The target is the methanogenic corrinoid protein MtbC1 from Bacillales.

Target sequence: MVFDALKLVKPLLEGDEAAAWGVIQTYVQGGANLAYIYDVLLCKAMRHIGELWEANLISVADEHLASSVCDALLKRCKPSRAVPPTQGKAMLFCIEGEQHDLGIKMVASCFEECGLETRLYGKDLPLEYALLAALRWHPDIIGMSVSIVYHLPKLKTYVQELGSLAHHPTLLIGGRLTQMYDLRPYVGDSALIISDILRLQEWLALRAQSKAHAQ

Starting minibinder sequence: MSPEEEQLLRIGEDYPKDFRRERRRNGIPISPEILAELAKAKAEIKEAFKKGDKAKVIEIVEEIFAKF

This is the structural model for those sequences.
């Protein structure tokens, strides 16, 4: 698993999308699904690259180049066939001050594959604008990303305010902190905490089954 | 120590790392005054942890959160 992701590190750092894609395709030919590609290959490779940057073994320019290639690979992994948006509406963003958006892009890809009409608002979305957008569009799901530990009080405020919306959206919490800490003190019992793409896909499948039975 | 208190200890240790990492990522220099505050908070957390003074570590972490 970690060994598999390491095969991507060199081509990512070299900015070589073709070589990185070739590595991914060997796993696809071996039966890897989207969750494996996202969680085991891309996310772990980028985590390792982040560790190299933190250790001063690479520059921020090296990290940015790798991230740019990773974004391109993420898009190429998406199914080319559009899925009709029949499963509801989803709003996705990183909370204020959060700049790392790889995870919400992967979530958006999974939502679209499962038939959710998805609005990806991107990084650094202040609460007042998240509230205004949600009030206007009435998303069934609101997904938030948090990765910086000192943003936990902000996350709590987002959950309280968005959870009070009259249409009762499902709140979904992702990001680096979901793997490091128990976020329940900050988000309460009702929000969904999703730490990886496989867990997300499992929840989406159960949700789709639940909606089909209600018909 | 409760799981919540142990988590506050880890948060207190991770806060200066996250702050430095995000400033560095964005190319924003950290003033000498802020560097001194981060070093002081880190040293106080380490000292309190060595002494097993969990209440002091929690107090320092909560003070860090109050700055946001």
């Amino acid at each position: 698993m970690v060994f598999d992701a390491l095969k991507l590190v060199k081509p990512l750092l070299e900015g070589d999308e073709a070589a990185a894609w070739g590595v991914i395709q060997t796993y696809v030919q071996g039966g890897a699904n989207l969750a494996y590609i996202y969680d085991v290959l891309l996310c772990k490779a980028m985590r390792h690259i982040g560790e190299l940057w933190e250790a001063n073994l690479i520059s921020v320019a090296d990290e940015h180049l790798a991230s740019s290639v990773c974004d391109a690979l993420l898009k190429r992994c998406k199914p080319s066939r559009a899925v009709p948006p029949t499963q509801g509406k989803a709003m996705l963003f990183c909370i204020e001050g959060e700049q790392h958006d790889l995870g919400i892009k992967m979530v958006a890809s999974c939502f679209e594959e499962c038939g959710l009409e998805t609005r990806l608002y991107g990084k650094d979305l202040p609460l007042e604008y998240a509230l205004l957008a949600a009030l206007r569009w009435h998303p069934d799901i609101i997904g938030m990303s948090v990765s910086i530990v000192y943003h936990l009080p902000k996350l709590k405020t987002y959950v309280q305010e968005l959870g009070s919306l009259a249409h009762h959206p499902t709140l979904l919490i992702g990001g680096r902190l979901t793997q490091m800490y128990d976020l329940r003190p900050y988000v309460g019992d009702s929000a969904l905490i999703i730490s990886d793409i496989l867990r997300l896909q499992e929840w989406l499948a159960l949700r789709a089954q639940s909606k089909a039975h209600a018909q | 120590m409760s799981p919540e208190e142990e988590q506050l200890l880890r948060i207190g240790e991770d806060y200066p790392k996250d702050f430095r990492r995000e400033r560095r990522r964005n190319g924003i220099p950290i003033s000498p005054e802020i560097l001194a505050e981060l070093a002081k908070a880190k040293a106080e957390i380490k000292e309190a942890f060595k002494k097993g003074d969990k209440a002091k570590v929690i107090e320092i972490v909560e003070e860090i959160f109050a700055k946001f």

All structures and outcomes here are computed predictions rather than measurements, and real binding may differ.

The first mutant has asparagine in place of Gln7 and glutamate in place of Leu8, both in the binder's first helix, and its predicted affinity is far lower than that of the starting design. Gln7 lies against the target's Tyr181 and Asp182 and hydrogen-bonds to the Asp182 backbone, whereas Leu8 makes no lasting contact. The mutant cannot be placed reliably on the target, and the two edits cannot be judged separately. Both are dropped.

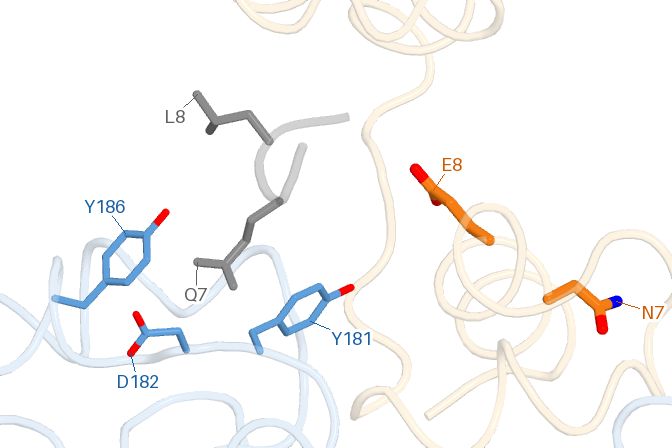
Asparagine in place of Gln7 and glutamate in place of Leu8, overlaid on the earlier pose near target Tyr181 and Asp182, with old side chains gray, new ones orange and target residues blue. In every panel, a dashed line is a polar contact in that particular model; only those that persist from model to model count as bonds in the text.

With leucine in place of Ile11 and valine in place of Tyr15, predicted affinity is higher. Ile11 touches the target's Val149 and Tyr181, while Leu11 keeps only Tyr181. One helical turn along, Val15 retains the tyrosine's contact with target Tyr150 and picks up Val149. The pair may fit this hydrophobic patch more comfortably, though neither edit can take the credit alone. The gain comes despite a lost salt bridge between binder Arg25 and target Glu63, and this becomes the best design so far.

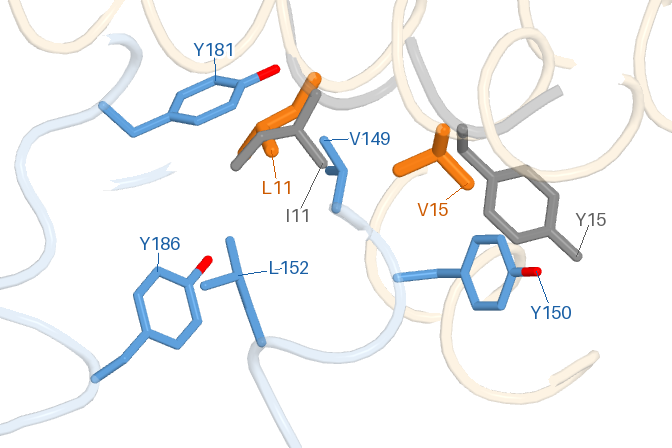
Leucine in place of Ile11 and valine in place of Tyr15, beside target Val149, Tyr150 and Tyr181.

Phenylalanine in place of Arg24 is expected to make a much weaker binder. Far along the first helix, this arginine rests on the target's Trp53 and hydrogen-bonds to Asn56 and to the backbone of Trp53 and Glu54. A phenyl ring could in principle lie against tryptophan, but it cannot donate those hydrogen bonds, which may be why no well-defined complex emerges. Arg24 stays.

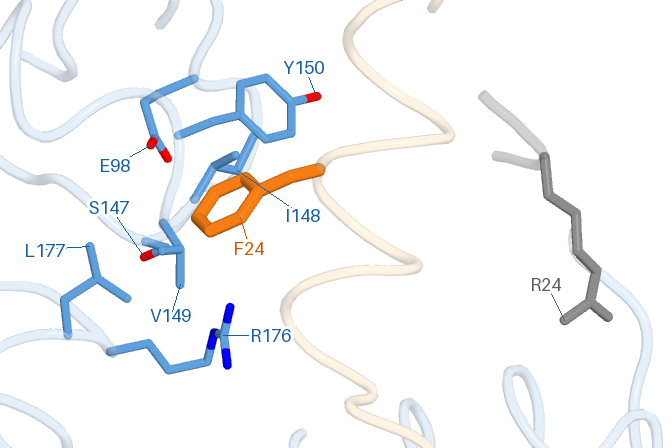
Phenylalanine in place of Arg24, superimposed on the earlier pose, with target residues including Ile148, Tyr150 and Arg176.

Next door, asparagine in place of Arg23 gives a higher predicted affinity. Neither side chain has a persistent contact with the target, and the only difference in contacts is that binder Phe19 eases away from target Tyr150. That does not explain the gain. Asn23 is carried forward along with Leu11 and Val15.

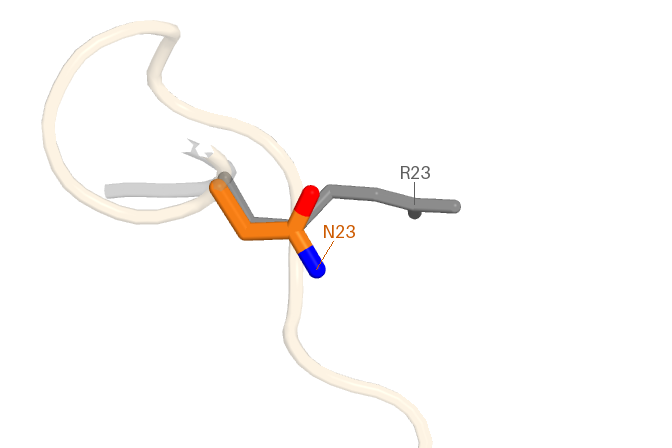
Asparagine in place of Arg23, with no target residue near enough to be shown.

A mutant with phenylalanine in place of Arg10 and lysine in place of Phe68 has a far lower predicted affinity. Arg10 hydrogen-bonds to the backbone of target Met180 and leans on Tyr181, while Phe68, at the binder's C-terminus, meets target Tyr150. One edit removes a hydrogen-bond donor and the other trades a ring for a charge. Either could hurt, but the mutant's position is too uncertain to interpret, and neither is kept.

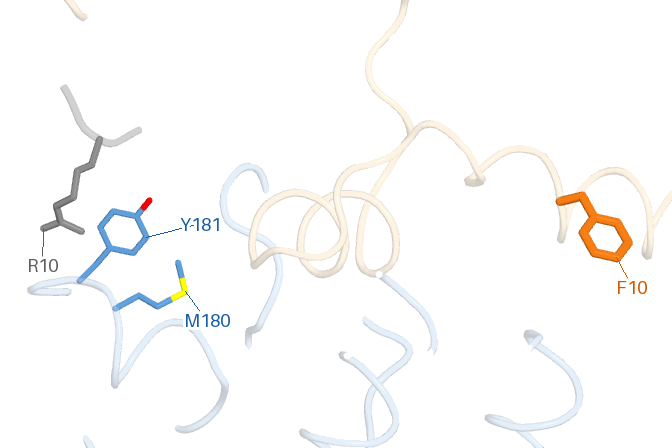
Phenylalanine in place of Arg10, overlaid on the earlier pose beside target Met180 and Tyr181.

Isoleucine in place of Phe19, together with leucine in place of Phe68, is expected to give a much weaker binder. Both phenylalanines are near the target's Tyr150, although Phe19 only grazes it. The replacements are still hydrophobic, yet no dependable binding mode is found, so ring shape or size may matter at one or both positions. The phenylalanines remain.

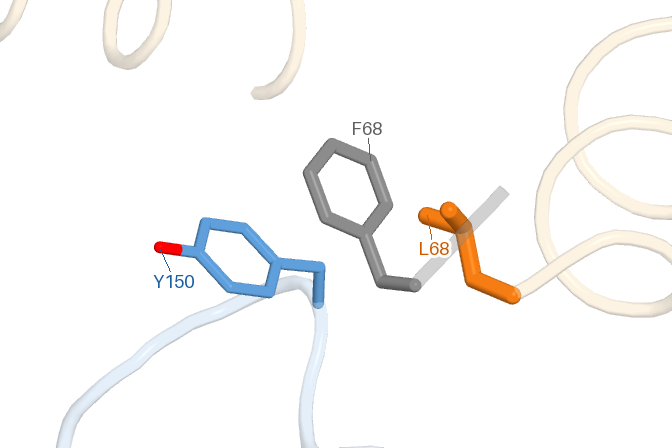
Leucine in place of Phe68, superimposed on the earlier pose next to target Tyr150.

With alanine in place of Gln7 and valine in place of Glu22, predicted affinity is far lower. Alanine cannot make the glutamine's side-chain hydrogen bond to target Asp182. Glu22 sits against target Ile148, which might seem a good partner for valine, but valine is shorter and less favorable in a helix. These are only possible causes, since the mutant has no trustworthy placement, and it is set aside.

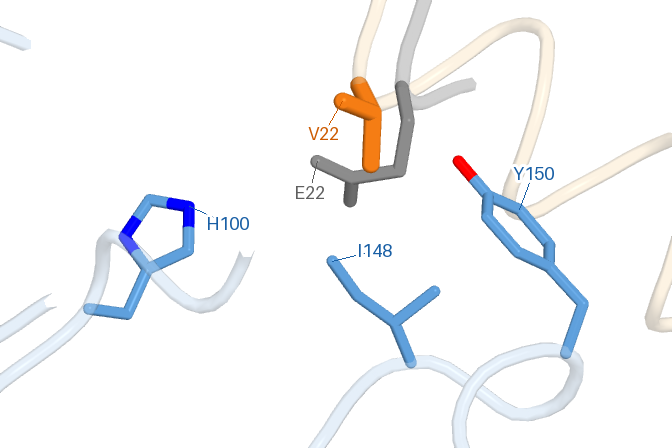
Valine in place of Glu22, with target His100, Ile148 and Tyr150.

Another mutant puts tyrosine back in place of Val15 and alanine in place of Arg24, and is expected to be a much weaker binder. Val15 nestles against the target's Val149 and Tyr150, and Arg24 ties down Trp53, Glu54 and Asn56. How the mutant would dock is unclear. Losing the arginine's hydrogen bonds could be enough, as phenylalanine at that position suggests, so the tyrosine's share is unknown. Neither edit goes forward.

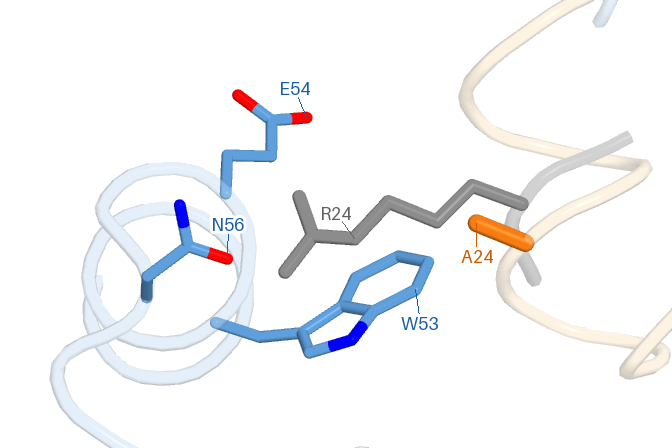
Alanine in place of Arg24, beside target Trp53, Glu54 and Asn56.

Alanine in place of Asp18 and lysine in place of Arg25 lower the predicted affinity. Asp18 forms a salt bridge with target Arg176, hydrogen-bonds to the Val149 backbone and touches Val149 and Tyr150; alanine keeps only the Tyr150 contact. Arg25 reaches target Trp53 and His100, but lysine reaches only Trp53. Elsewhere, binder Phe19 returns to Tyr150 and binder Arg21 is no longer close to the like-charged Arg176. The aspartate's lost polar contacts are a plausible cause, though not an isolated one, and both edits are discarded.

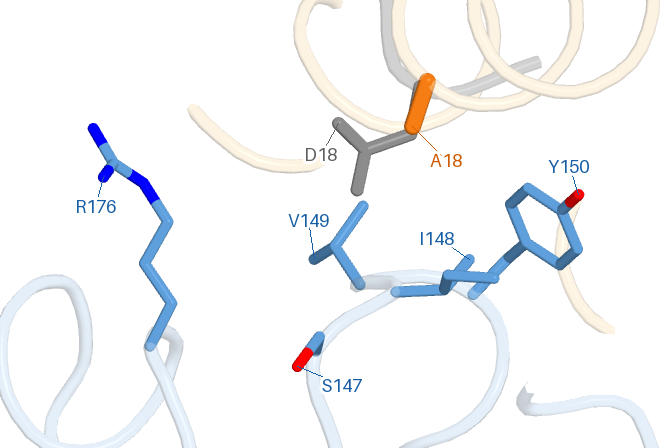
Alanine in place of Asp18, among target Ile148, Val149, Tyr150 and Arg176.

For tyrosine in place of Arg21, predicted affinity is far lower. Both side chains lie against the target's Trp53 and Glu54, but only arginine forms a salt bridge with Glu54. That pairing appears to be worth more than relief from the nearby positive charge of target Arg176. Binder Phe19 regains target Tyr150 and binder Arg25 regains its bridge to Glu63, without making up the difference. Arg21 is retained.

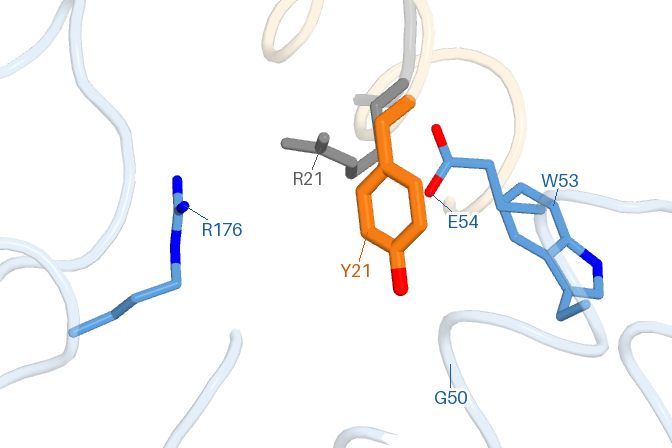
Tyrosine in place of Arg21, with target Trp53, Glu54 and Arg176.

Combining tyrosine in place of Val15 with methionine in place of Phe65 is expected to yield a much weaker binder. Phe65 reaches from the third helix into a hydrophobic patch formed by the target's Tyr150, Leu152, Pro153 and Tyr186, and Val15 also touches Tyr150. Flexible methionine may fill that patch poorly, or tyrosine may crowd its edge. With no convincing complex to inspect, the question stays open, and the best design so far is unchanged.

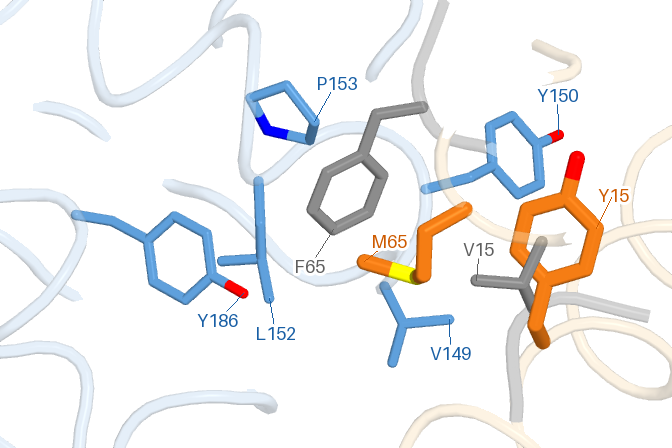
Methionine in place of Phe65 and tyrosine in place of Val15, near target Tyr150, Leu152, Pro153 and Tyr186.

Asparagine in place of Gln7, this time alone, makes predicted affinity far lower. Asn7 still touches target Asp182 and hydrogen-bonds to its backbone, but it is one methylene shorter and loses the contact with Tyr181. Glutamine's length therefore seems to matter as well as its amide. Contacts gained by binder Phe19, Arg25 and Phe65 do not compensate, and Gln7 stays. This edit could by itself account for the first mutant's result.

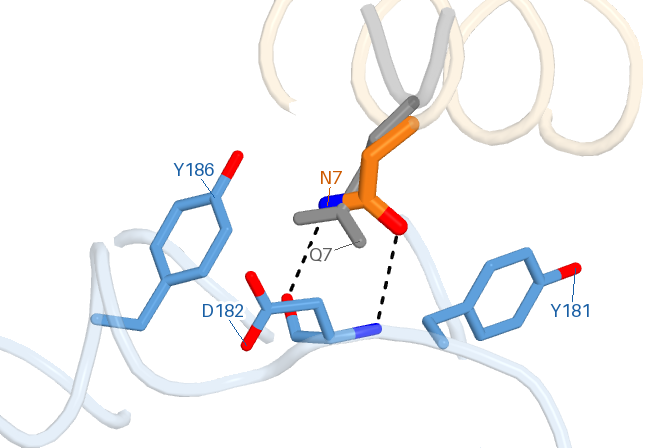
Asparagine in place of Gln7, beside target Tyr181, Asp182 and Tyr186.

The mutant with lysine in place of Glu22 and glycine in place of Arg25 is expected to be a much weaker binder. The first edit reverses a charge beside target Ile148. The second removes the side chain that lies on target Trp53 and His100, and glycine may also loosen the helix. The model settles on no clear arrangement that would distinguish these effects, and both edits are left behind.

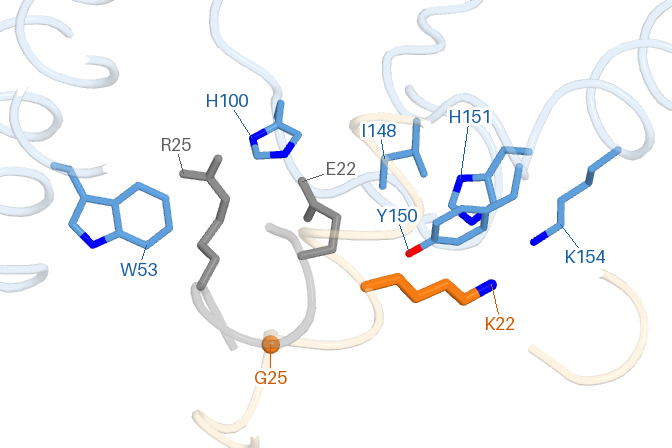
Lysine in place of Glu22 and glycine in place of Arg25, overlaid on the earlier pose with target Trp53, His100 and Ile148.

Tryptophan in place of Phe68 brings a far lower predicted affinity. The indole touches target Tyr150 just as the phenyl ring does, and binder Phe19 now joins it there, so the contacts offer no obvious reason. Perhaps the larger ring is harder to accommodate; being aromatic is apparently not sufficient. Phe68 is kept.

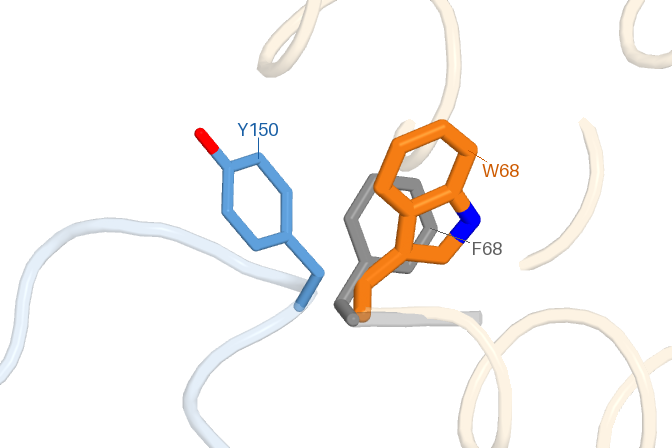
Tryptophan in place of Phe68, next to target Tyr150.

With alanine in place of Arg10 and glutamine in place of Asp14, a much weaker binder is expected. Ala10 loses the hydrogen bond to the backbone of target Met180 and only brushes Tyr181. Gln14 touches target Val149 and Tyr181 but lacks the aspartate's hydrogen bond to Tyr181. Nearby packing shifts too, with binder Leu11 taking over from Val15 on Val149. The lost hydrogen bonds probably outweigh the new contacts, although the cost cannot be divided between the edits. Neither is adopted.

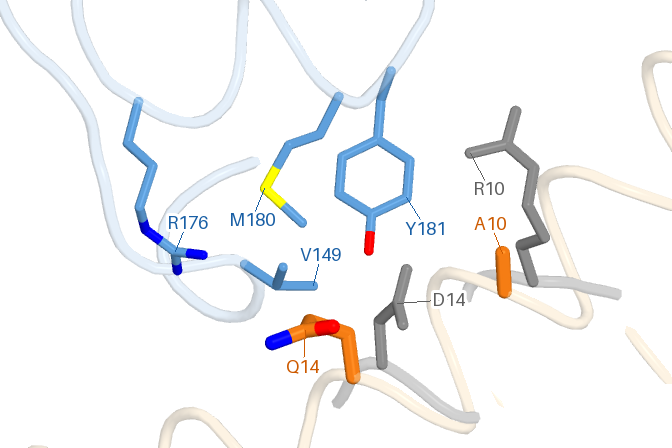
Glutamine in place of Asp14 and alanine in place of Arg10, with target Val149, Met180 and Tyr181.

With threonine in place of Ser2 and valine in place of Leu11, predicted affinity is higher. Position 2, in the N-terminal loop, has no regular contact with the target before or after, and Val11 touches target Tyr181 as leucine does. The gains lie elsewhere: binder Asp18 now reaches target Ile148, and binder Phe65 reaches Val149. The smaller valine may let the binder settle closer, but a contribution from Thr2 cannot be excluded. Both edits enter the best design so far.

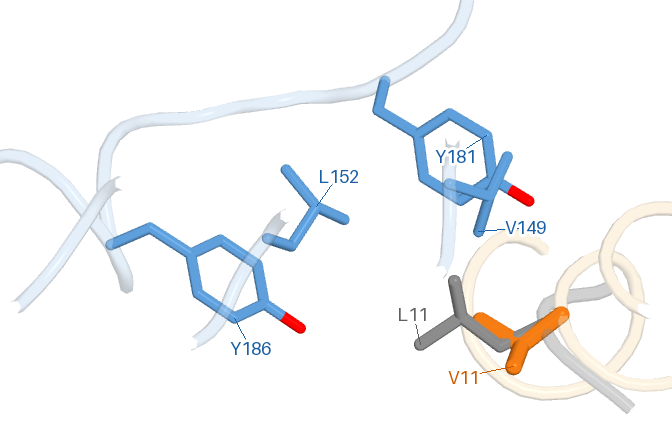
Valine in place of Leu11, among target Val149, Leu152, Tyr181 and Tyr186.

On that background, glutamate in place of Leu8 and tyrosine in place of Val15 give a far lower predicted affinity. Leu8 has no stable target contact, so any cost there may arise within the binder's own fold. Tyrosine adds bulk where valine fits against target Val149 and Tyr150. The mutant's orientation is too doubtful to check either idea, and it is dropped.

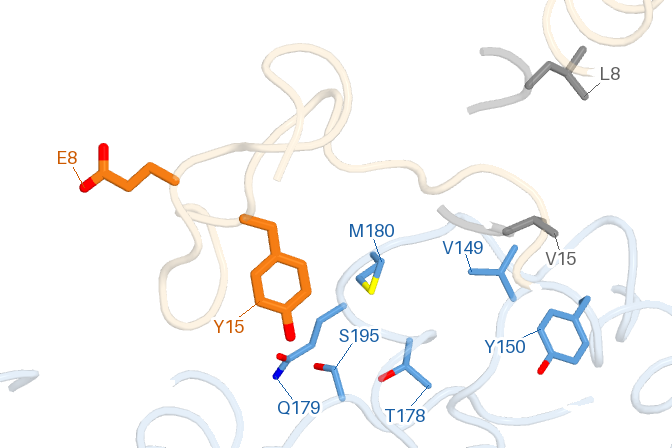
Tyrosine in place of Val15 and glutamate in place of Leu8, superimposed on the earlier pose, with target residues including Val149, Tyr150 and Met180.

Pairing asparagine in place of Gln7 with tyrosine in place of Val15 is expected to produce a much weaker binder. No reliable complex is obtained, but asparagine alone has already proved costly, with its lost reach to target Tyr181. Tyrosine may add to the damage at target Val149 and Tyr150, though it is present in the starting interface and is never restored on its own. Neither edit is kept.

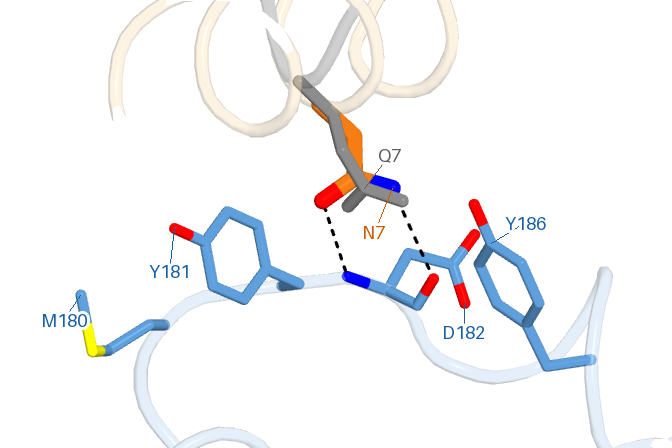
Asparagine in place of Gln7, with target Met180, Tyr181, Asp182 and Tyr186.

The best design overall has threonine in place of Ser2, valine in place of Ile11, valine in place of Tyr15 and asparagine in place of Arg23. Its interface is modelled with confidence, and its predicted affinity is far higher than that of the starting design.

Final sequence: MTPEEEQLLRVGEDVPKDFRRENRRNGIPISPEILAELAKAKAEIKEAFKKGDKAKVIEIVEEIFAKF

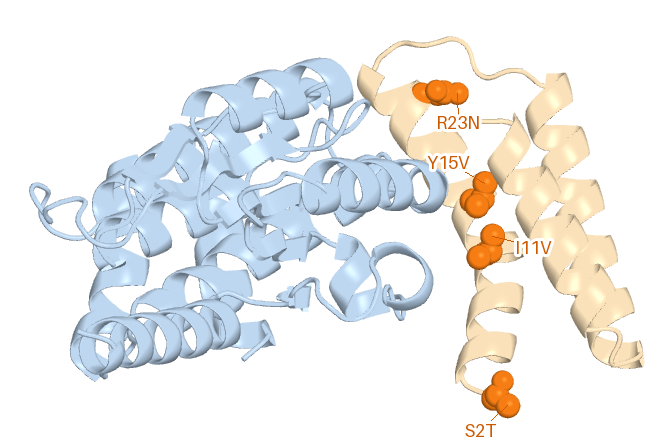
The whole final complex, with the target pale blue, the binder pale orange and side chains that differ from the start as orange spheres.

Against MtbC1, the predictions favor a long helix with compact hydrophobic residues set among polar side chains of the right reach. At one end, the binder's Gln7, Arg10 and Asp14 hydrogen-bond to the target's Asp182 backbone, Met180 backbone and Tyr181, respectively. In the middle, valines at binder positions 11 and 15 cover target Tyr181, Val149 and Tyr150, while binder Asp18 engages Arg176 and the Val149 backbone, and binder Glu22 rests on Ile148. At the other end, the binder's Arg21, Arg24 and Arg25 gather around target Trp53, with Arg21 pairing with Glu54 and Arg24 donating hydrogen bonds. From outside that helix, binder Phe65 fills the patch around target Pro153 and joins binder Phe68 on Tyr150.

The clearest things to avoid, each predicted from a single edit, are shortening the binder's Gln7, exchanging Arg21 or Arg24 for an aromatic residue, and enlarging Phe68 to tryptophan. Paired edits argue more tentatively against removing the hydrogen bonds at positions 10, 14 and 18, adding bulk at 15, or giving up the ring at 65. Extra contacts do not reliably raise predicted affinity, and positions off the interface deserve attention too, since the predictions favor Asn23 without any steady contact to the target.